Editing a nanobody against a bacterial Crp/Fnr regulator

The target is a bacterial transcriptional regulator of the Crp/Fnr family. Its site combines hydrophobic strand residues with charged and polar neighbours.

Target sequence: MVKIEDLKRINLLRDIPVHLLEILAKEAQLNIYGVNTQLITIHESVDNFFMLIMGQVAVKKELTPKVDIIFDYIQSGSSFGTSALLEGSTASYTAVCQEPCEAITLSGKRIRELFKESHELAYYMLQGAARQYKNKMDIRAKMIMKTLDENPELKKDIHDIEDLTHVI

Starting nanobody: QVQLVESGGGLVQAGGSLRLSCAASGFTLSDHRNAWYRQAPGKQRELVAAINAEGNLNYADFVKGRFTISRGNAKNTVYLQMNSLSVEDTAVYYCATLEPLPFGANERYWGQGTQVTVSS

Computed backbone of the complex, before any changes:
Amino acid sequence: MVKIEDLKRINLLRDIPVHLLEILAKEAQLNIYGVNTQLITIHESVDNFFMLIMGQVAVKKELTPKVDIIFDYIQSGSSFGTSALLEGSTASYTAVCQEPCEAITLSGKRIRELFKESHELAYYMLQGAARQYKNKMDIRAKMIMKTLDENPELKKDIHDIEDLTHVI
Amino acid sequence: QVQLVESGGGLVQAGGSLRLSCAASGFTLSDHRNAWYRQAPGKQRELVAAINAEGNLNYADFVKGRFTISRGNAKNTVYLQMNSLSVEDTAVYYCATLEPLPFGANERYWGQGTQVTVSS
């Protein structure tokens, strides 16, 4: 049911050759989720890799019973649950639909089997995942440095601020 | 310039049928992903059905085969055929289209909505 054109909308897959997209399309499902659906639950296994076609997903973690911290908003064209690409991963965050969502899903177990069958697929998908992690790390490092510049009192509690500035 | 105009809503008895239409102007519907959403008073908006440029269809689980999304390319119109309607289907139904933008971004355009009321 998933078409190659749907997969081409996904940033993580942008460099993947068409013949590999055909493999993914045969294994993928296209689903609709309502507002407030928890697609990934903290401390549980991450069983699916998700690619968002429409909607928005918040990535959050409970700080206290009354306070959640939102670390990221996943937009149309972006992916989440990338730890499903790695064996034995449990979620360190909760992912919740902020509006009605349409997403492509792939079973983590099935993706890992496909990686063993095609190292070419593994190369491109893992390269895409690495690019995504690097981009998110770069953005977060800049936000930390901006926060420290705007709140000098926080710098007094950090022993090695230089390590934060060497993140590329 | 981009407009989506819904029509075909109204009052219908439970078990009945309605066909909603969404006419597009200012762009070609078949080049885009199109969707129907709905929202009842006091409830969260729901994605009902979607159709991509290649005609691939997707439905929310609550549809349970009762609704069919389709596209009439000659009329630049997307449709929602709704059968076996129940009171829970009462809502304003909105047409939306997803326009791709540079660098993988997307923009969503909405119609004004059409009221569907299902009486028992």

Every structure and binding effect here is a computational judgement about a predicted interface, and none is measured. Numbering runs sequentially along each chain, without an antibody scheme.

Initially, binder Arg33 in CDR1 forms salt bridges with target Asp6 and Glu102, while binder Ala35, Leu47 and Leu98 surround target Met54. Each round edits the current lead, the best design so far.

Are p.Asn56Phe and p.Tyr59Ile a good idea for binding? A bad idea; predicted binding drops sharply. In CDR2, Asn56 hydrogen-bonds to target Asp6 and the Met1 backbone, while binder Tyr59 only grazes target Ile32. The variant has no reliable pose. Phenylalanine cannot make those bonds, a plausible cause, though either edit could be responsible.

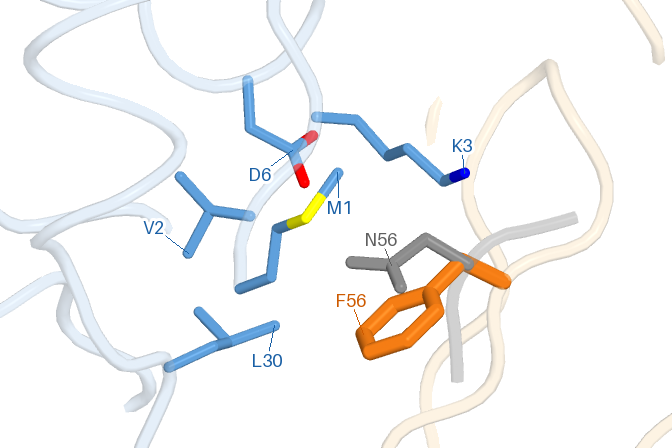
The p.Asn56Phe edit, with the old side chain gray, the new one orange, and target residues including Met1, Lys3 and Asp6 blue. Here and below, any dashes link polar atoms that lie close in one sampled model; a bond that most other predictions lack is treated as absent in the text.

Would p.Asn58Ser with p.Gly104His tighten or loosen the grip? Tighten it, the prediction says, making this the current lead. Ser58 in CDR2 keeps asparagine's hydrogen bond to target Glu102 and its packing against Leu30 and Ile32. In CDR3, Gly104 skims target Ser76, whereas histidine finds no lasting partner. Target Arg9 trades a hydrogen bond with binder Asn106 for contact with binder Leu98 and Phe103, so the benefit may be indirect.

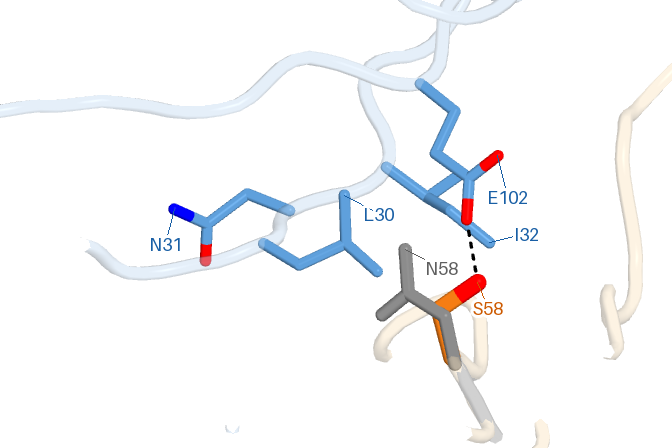
The p.Asn58Ser edit beside target Leu30, Ile32 and Glu102.

Suppose someone swaps in p.Asn106Tyr and p.Arg108Phe. Is that an upgrade? No, a large predicted downgrade. In the current lead's CDR3, Asn106 hydrogen-bonds to target Gln75 and rests against Ser76, and binder Arg108 pairs with target Glu99. The variant cannot be placed confidently. Phenylalanine gives up the salt bridge, which may contribute.

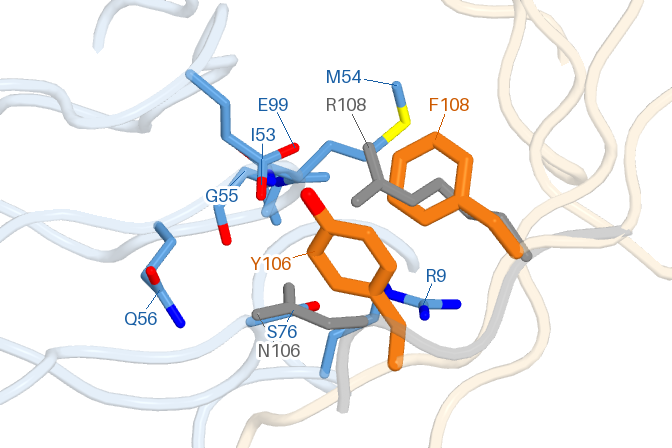
The p.Asn106Tyr and p.Arg108Phe edits, overlaid on the earlier pose near target Ser76 and Glu99.

Would you expect p.Asn52Val and p.Asn106Thr to loosen the hold? Yes, the modelled hold loosens greatly, and no convincing pose emerges. Valine cannot reproduce the hydrogen bond from Asn52 in CDR2 to target Asp6, and the shorter threonine may not reach target Gln75.

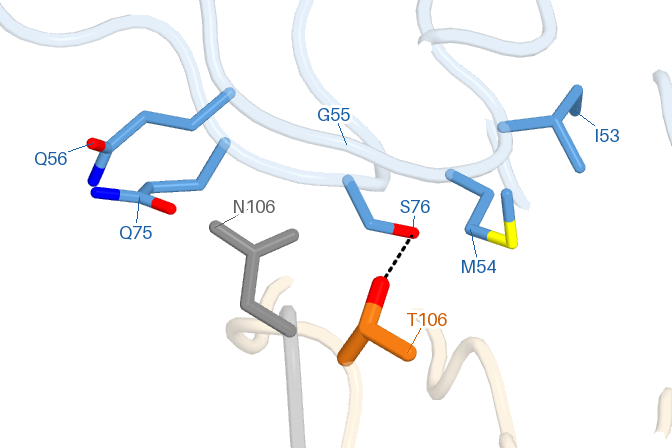
The p.Asn106Thr edit near target Gln75 and Ser76.

Is binding diminished with p.Asn56Ser and p.Phe103Gly? Yes, severely, by prediction, and the pose becomes uncertain. Serine may be too short to link target Met1 and Asp6 as asparagine does. Glycine removes the CDR3 ring that lies against target Arg9 and Asn11, and may also slacken the loop.

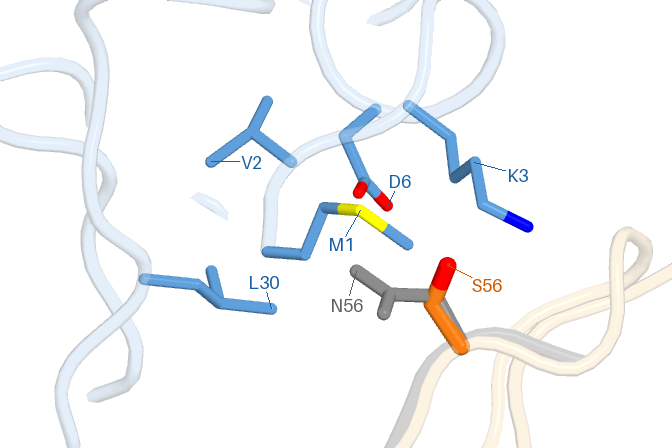
The p.Asn56Ser edit, overlaid on the earlier pose near target Met1, Lys3 and Asp6.

How about p.Arg33Phe with p.Ala105Tyr: good idea or bad? Bad; computed binding falls steeply, leaving no dependable pose. Binder Arg33 lies across target Ile53 and Met54 while pairing with Asp6 and Glu102. Phenylalanine could supply packing but no charge for those acids. In CDR3, tyrosine may also crowd the spot where Ala105 meets target Gln75.

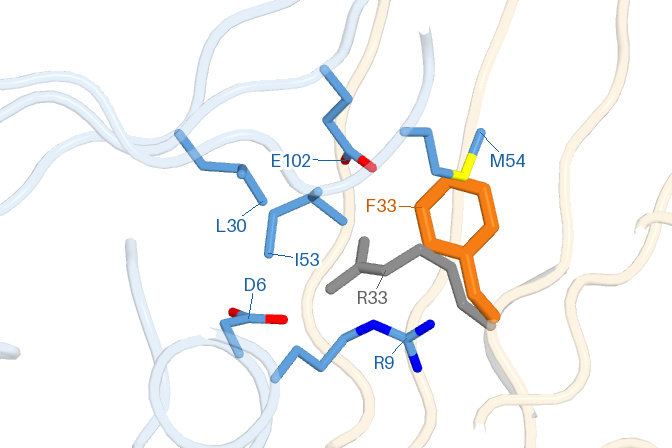
The p.Arg33Phe edit, overlaid on the earlier pose among target Asp6, Met54 and Glu102.

Would p.Glu54Asp and p.Arg108Gln tighten or loosen the grip? Loosen it, in the model. At binder position 54 in CDR2, either acid sits against the like-charged target Glu5. Binder Gln108 loses the salt bridge to target Glu99 without a steady replacement, and binder Phe103 leaves target Arg9. The missing charge pair seems the likeliest cause.

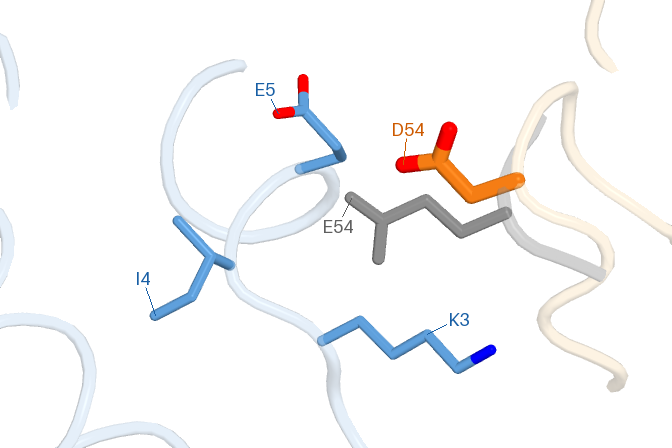
The p.Glu54Asp edit beside target Lys3, Ile4 and Glu5.

Suppose p.Ser58Asp and p.Leu101Tyr go in. Is that an upgrade? No, a steep computed downgrade, with no trustworthy pose. Binder Ser58 hydrogen-bonds to target Glu102, which would probably repel an aspartate. Leu101 in CDR3 leans on target Arg9, where the larger tyrosine may fit poorly.

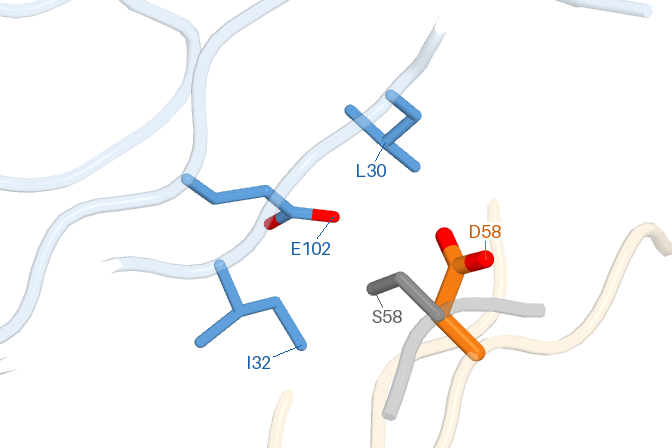
The p.Ser58Asp edit near target Leu30, Ile32 and Glu102.

Would you expect p.Ala50Gly and p.Leu98Pro to loosen the hold? Yes, the predicted hold is far weaker, and the placement is unresolved. Ala50 in CDR2 only brushes target Glu102, but Leu98 in CDR3 sits against target Arg9 and Met54. Proline shortens that hydrophobic reach and constrains the backbone, so both packing and loop shape may suffer.

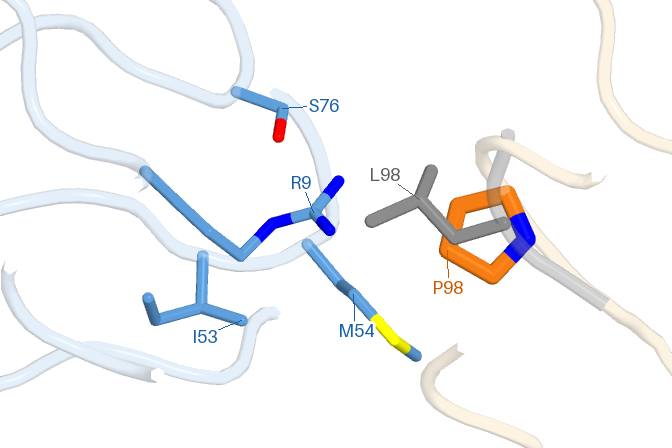
The p.Leu98Pro edit, overlaid on the earlier pose near target Arg9 and Met54.

Is binding diminished with p.Glu54Asp and p.Asn106Leu? Yes, predicted binding is greatly diminished, with no clear pose. Aspartate retains the negative charge that faces target Glu5, while leucine cannot replace asparagine's hydrogen bond to target Gln75. The milder setback with p.Glu54Asp earlier casts suspicion on leucine without isolating it.

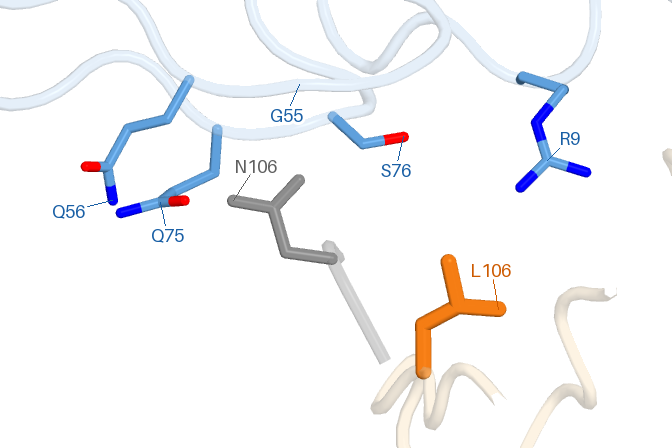
The p.Asn106Leu edit, overlaid on the earlier pose near target Gln75 and Ser76.

Are p.Glu54Tyr and p.Asn106His a good idea or a bad one? A bad one; modelled binding plunges. Tyrosine removes the like charge beside target Glu5, which sounds helpful, while histidine changes the hydrogen-bonding geometry offered to target Gln75. Without a reliable pose, the contacts cannot explain the loss.

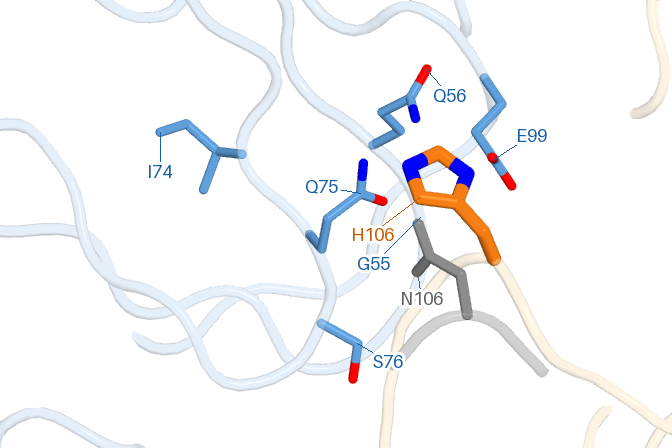
The p.Asn106His edit, overlaid on the earlier pose near target Gln75, Ser76 and Glu99.

Would p.Ser58Asn with p.Pro100Trp tighten or loosen the grip? Tighten it, as computed, and this becomes the current lead. Binder position 58 returns to asparagine, still hydrogen-bonded to target Glu102. In CDR3, Pro100 has no stable partner, whereas tryptophan reaches target Arg9 and Ile53, and binder Leu98 and Phe103 let go of that arginine. A broad aromatic ring suits both arginine and isoleucine, which plausibly explains the gain.

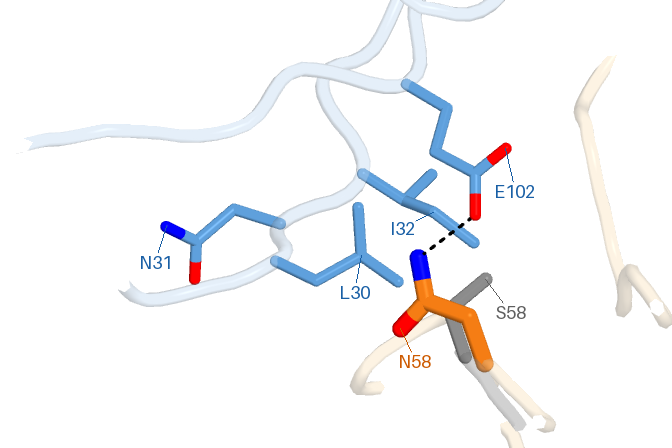
The p.Ser58Asn edit beside target Leu30, Ile32 and Glu102.

Suppose someone swaps in p.Phe103Gln and p.Asn106Tyr. Is that an upgrade? Yes, a predicted upgrade, and both edits join the current lead. Binder Gln103 gives up phenylalanine's contacts with target Ile10, Asn11 and Arg14. Binder Tyr106 exchanges asparagine's hydrogen bond to the target Ser76 backbone for one to Gln75, and lies against both residues. Binder Trp100 adds contacts with target Ser76 and Gly77, and binder His104 with target Asn11. The same tyrosine fares badly alongside p.Arg108Phe in an earlier design, so its surroundings apparently matter.

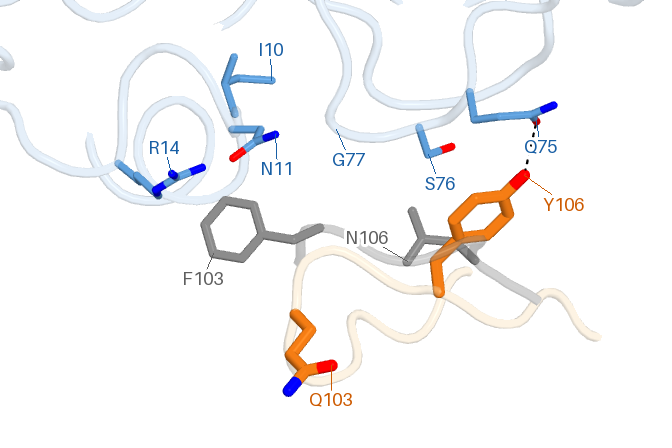
The p.Asn106Tyr and p.Phe103Gln edits near target Asn11, Arg14, Gln75 and Ser76.

Would you expect p.Trp100Glu and p.Tyr106Ser to loosen the hold? Yes, the computed hold loosens drastically. Glutamate keeps none of tryptophan's contacts and forms no steady pairing with target Arg9, despite their opposite charges. Serine loses the bond to target Gln75 and only grazes Ser76. Binder His104 also leaves target Asn11 and Arg14. A regained hydrogen bond from binder Asn56 to target Asp6 evidently cannot compensate.

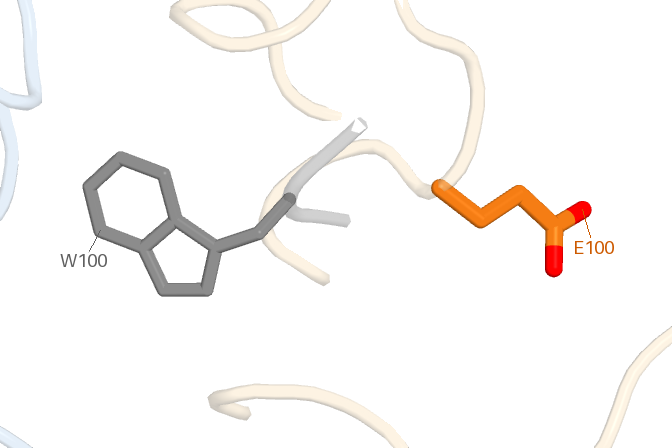
The p.Trp100Glu edit, with the previous binder overlaid on the new pose.

Is binding diminished with p.Ala35Leu and p.Tyr106Gly? Yes, heavily, in the prediction. Ala35 in CDR1 fits against target Met54, but the larger leucine only skims Met54 and Glu102. Target Met54 loses binder Arg33 and meets binder Tyr37 and Arg108, suggesting a shifted fit. Glycine forfeits tyrosine's contacts with target Gln75, and binder His104 slips off target Asn11.

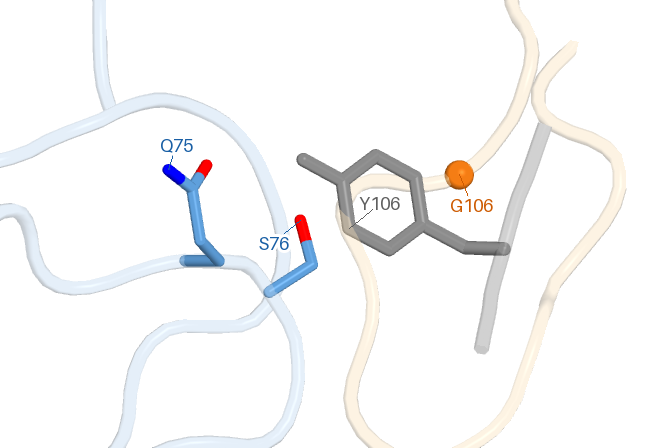
The p.Tyr106Gly edit beside target Gln75 and Ser76.

And p.Asn58Lys with p.Tyr106Asn: good idea or bad? Bad; expected binding drops a long way, and no firm pose remains. Lysine might attract target Glu102, yet may be too long for asparagine's place against target Leu30 and Ile32. Binder Asn106 serves in earlier leads, but restoring it removes the ring lying against target Gln75 and Ser76.

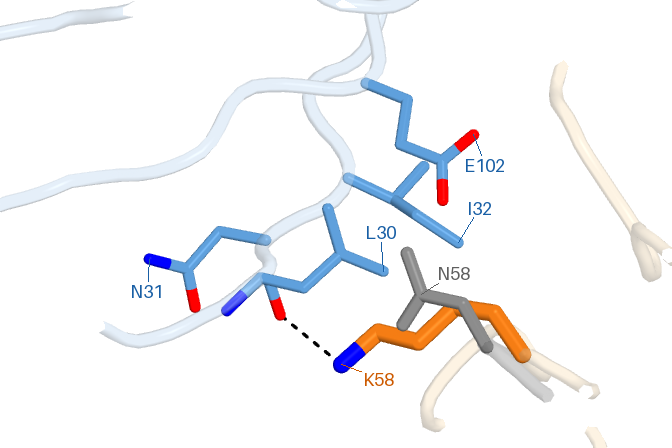
The p.Asn58Lys edit near target Leu30, Ile32 and Glu102.

The best design overall comes from round thirteen and is predicted to bind far better than the start. It carries p.Pro100Trp, p.Phe103Gln, p.Gly104His and p.Asn106Tyr, all in CDR3.

Final sequence: QVQLVESGGGLVQAGGSLRLSCAASGFTLSDHRNAWYRQAPGKQRELVAAINAEGNLNYADFVKGRFTISRGNAKNTVYLQMNSLSVEDTAVYYCATLEWLPQHAYERYWGQGTQVTVSS

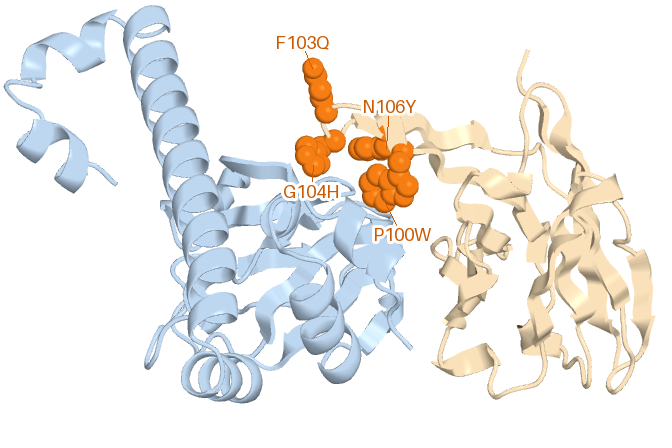
The final complex, with the target pale blue, the binder pale orange, and side chains that differ from the start as orange spheres.

So what does this target want? The predictions favor positive or polar partners for its acids: binder Arg33 for target Asp6 and Glu102, binder Arg108 for target Glu99, and binder Asn52 for target Asp6. They also favor binder Asn56 beside the target's N-terminus, and a compact, neutral asparagine or serine at binder position 58. Around target Met54, the preferred arrangement is the binder's small Ala35 with hydrophobic Leu47 and Leu98.

In CDR3, the predictions favor rings: Trp100 against target Arg9 and Ile53, binder His104 against target Asn11 and Arg14, and binder Tyr106 against target Gln75 and Ser76. They disfavor variants that remove the salt bridges, put a charge at binder position 58, enlarge 35, place proline at 98, or strip the rings from 100 and 106. Because the edits come in pairs, each single-position preference remains an inference.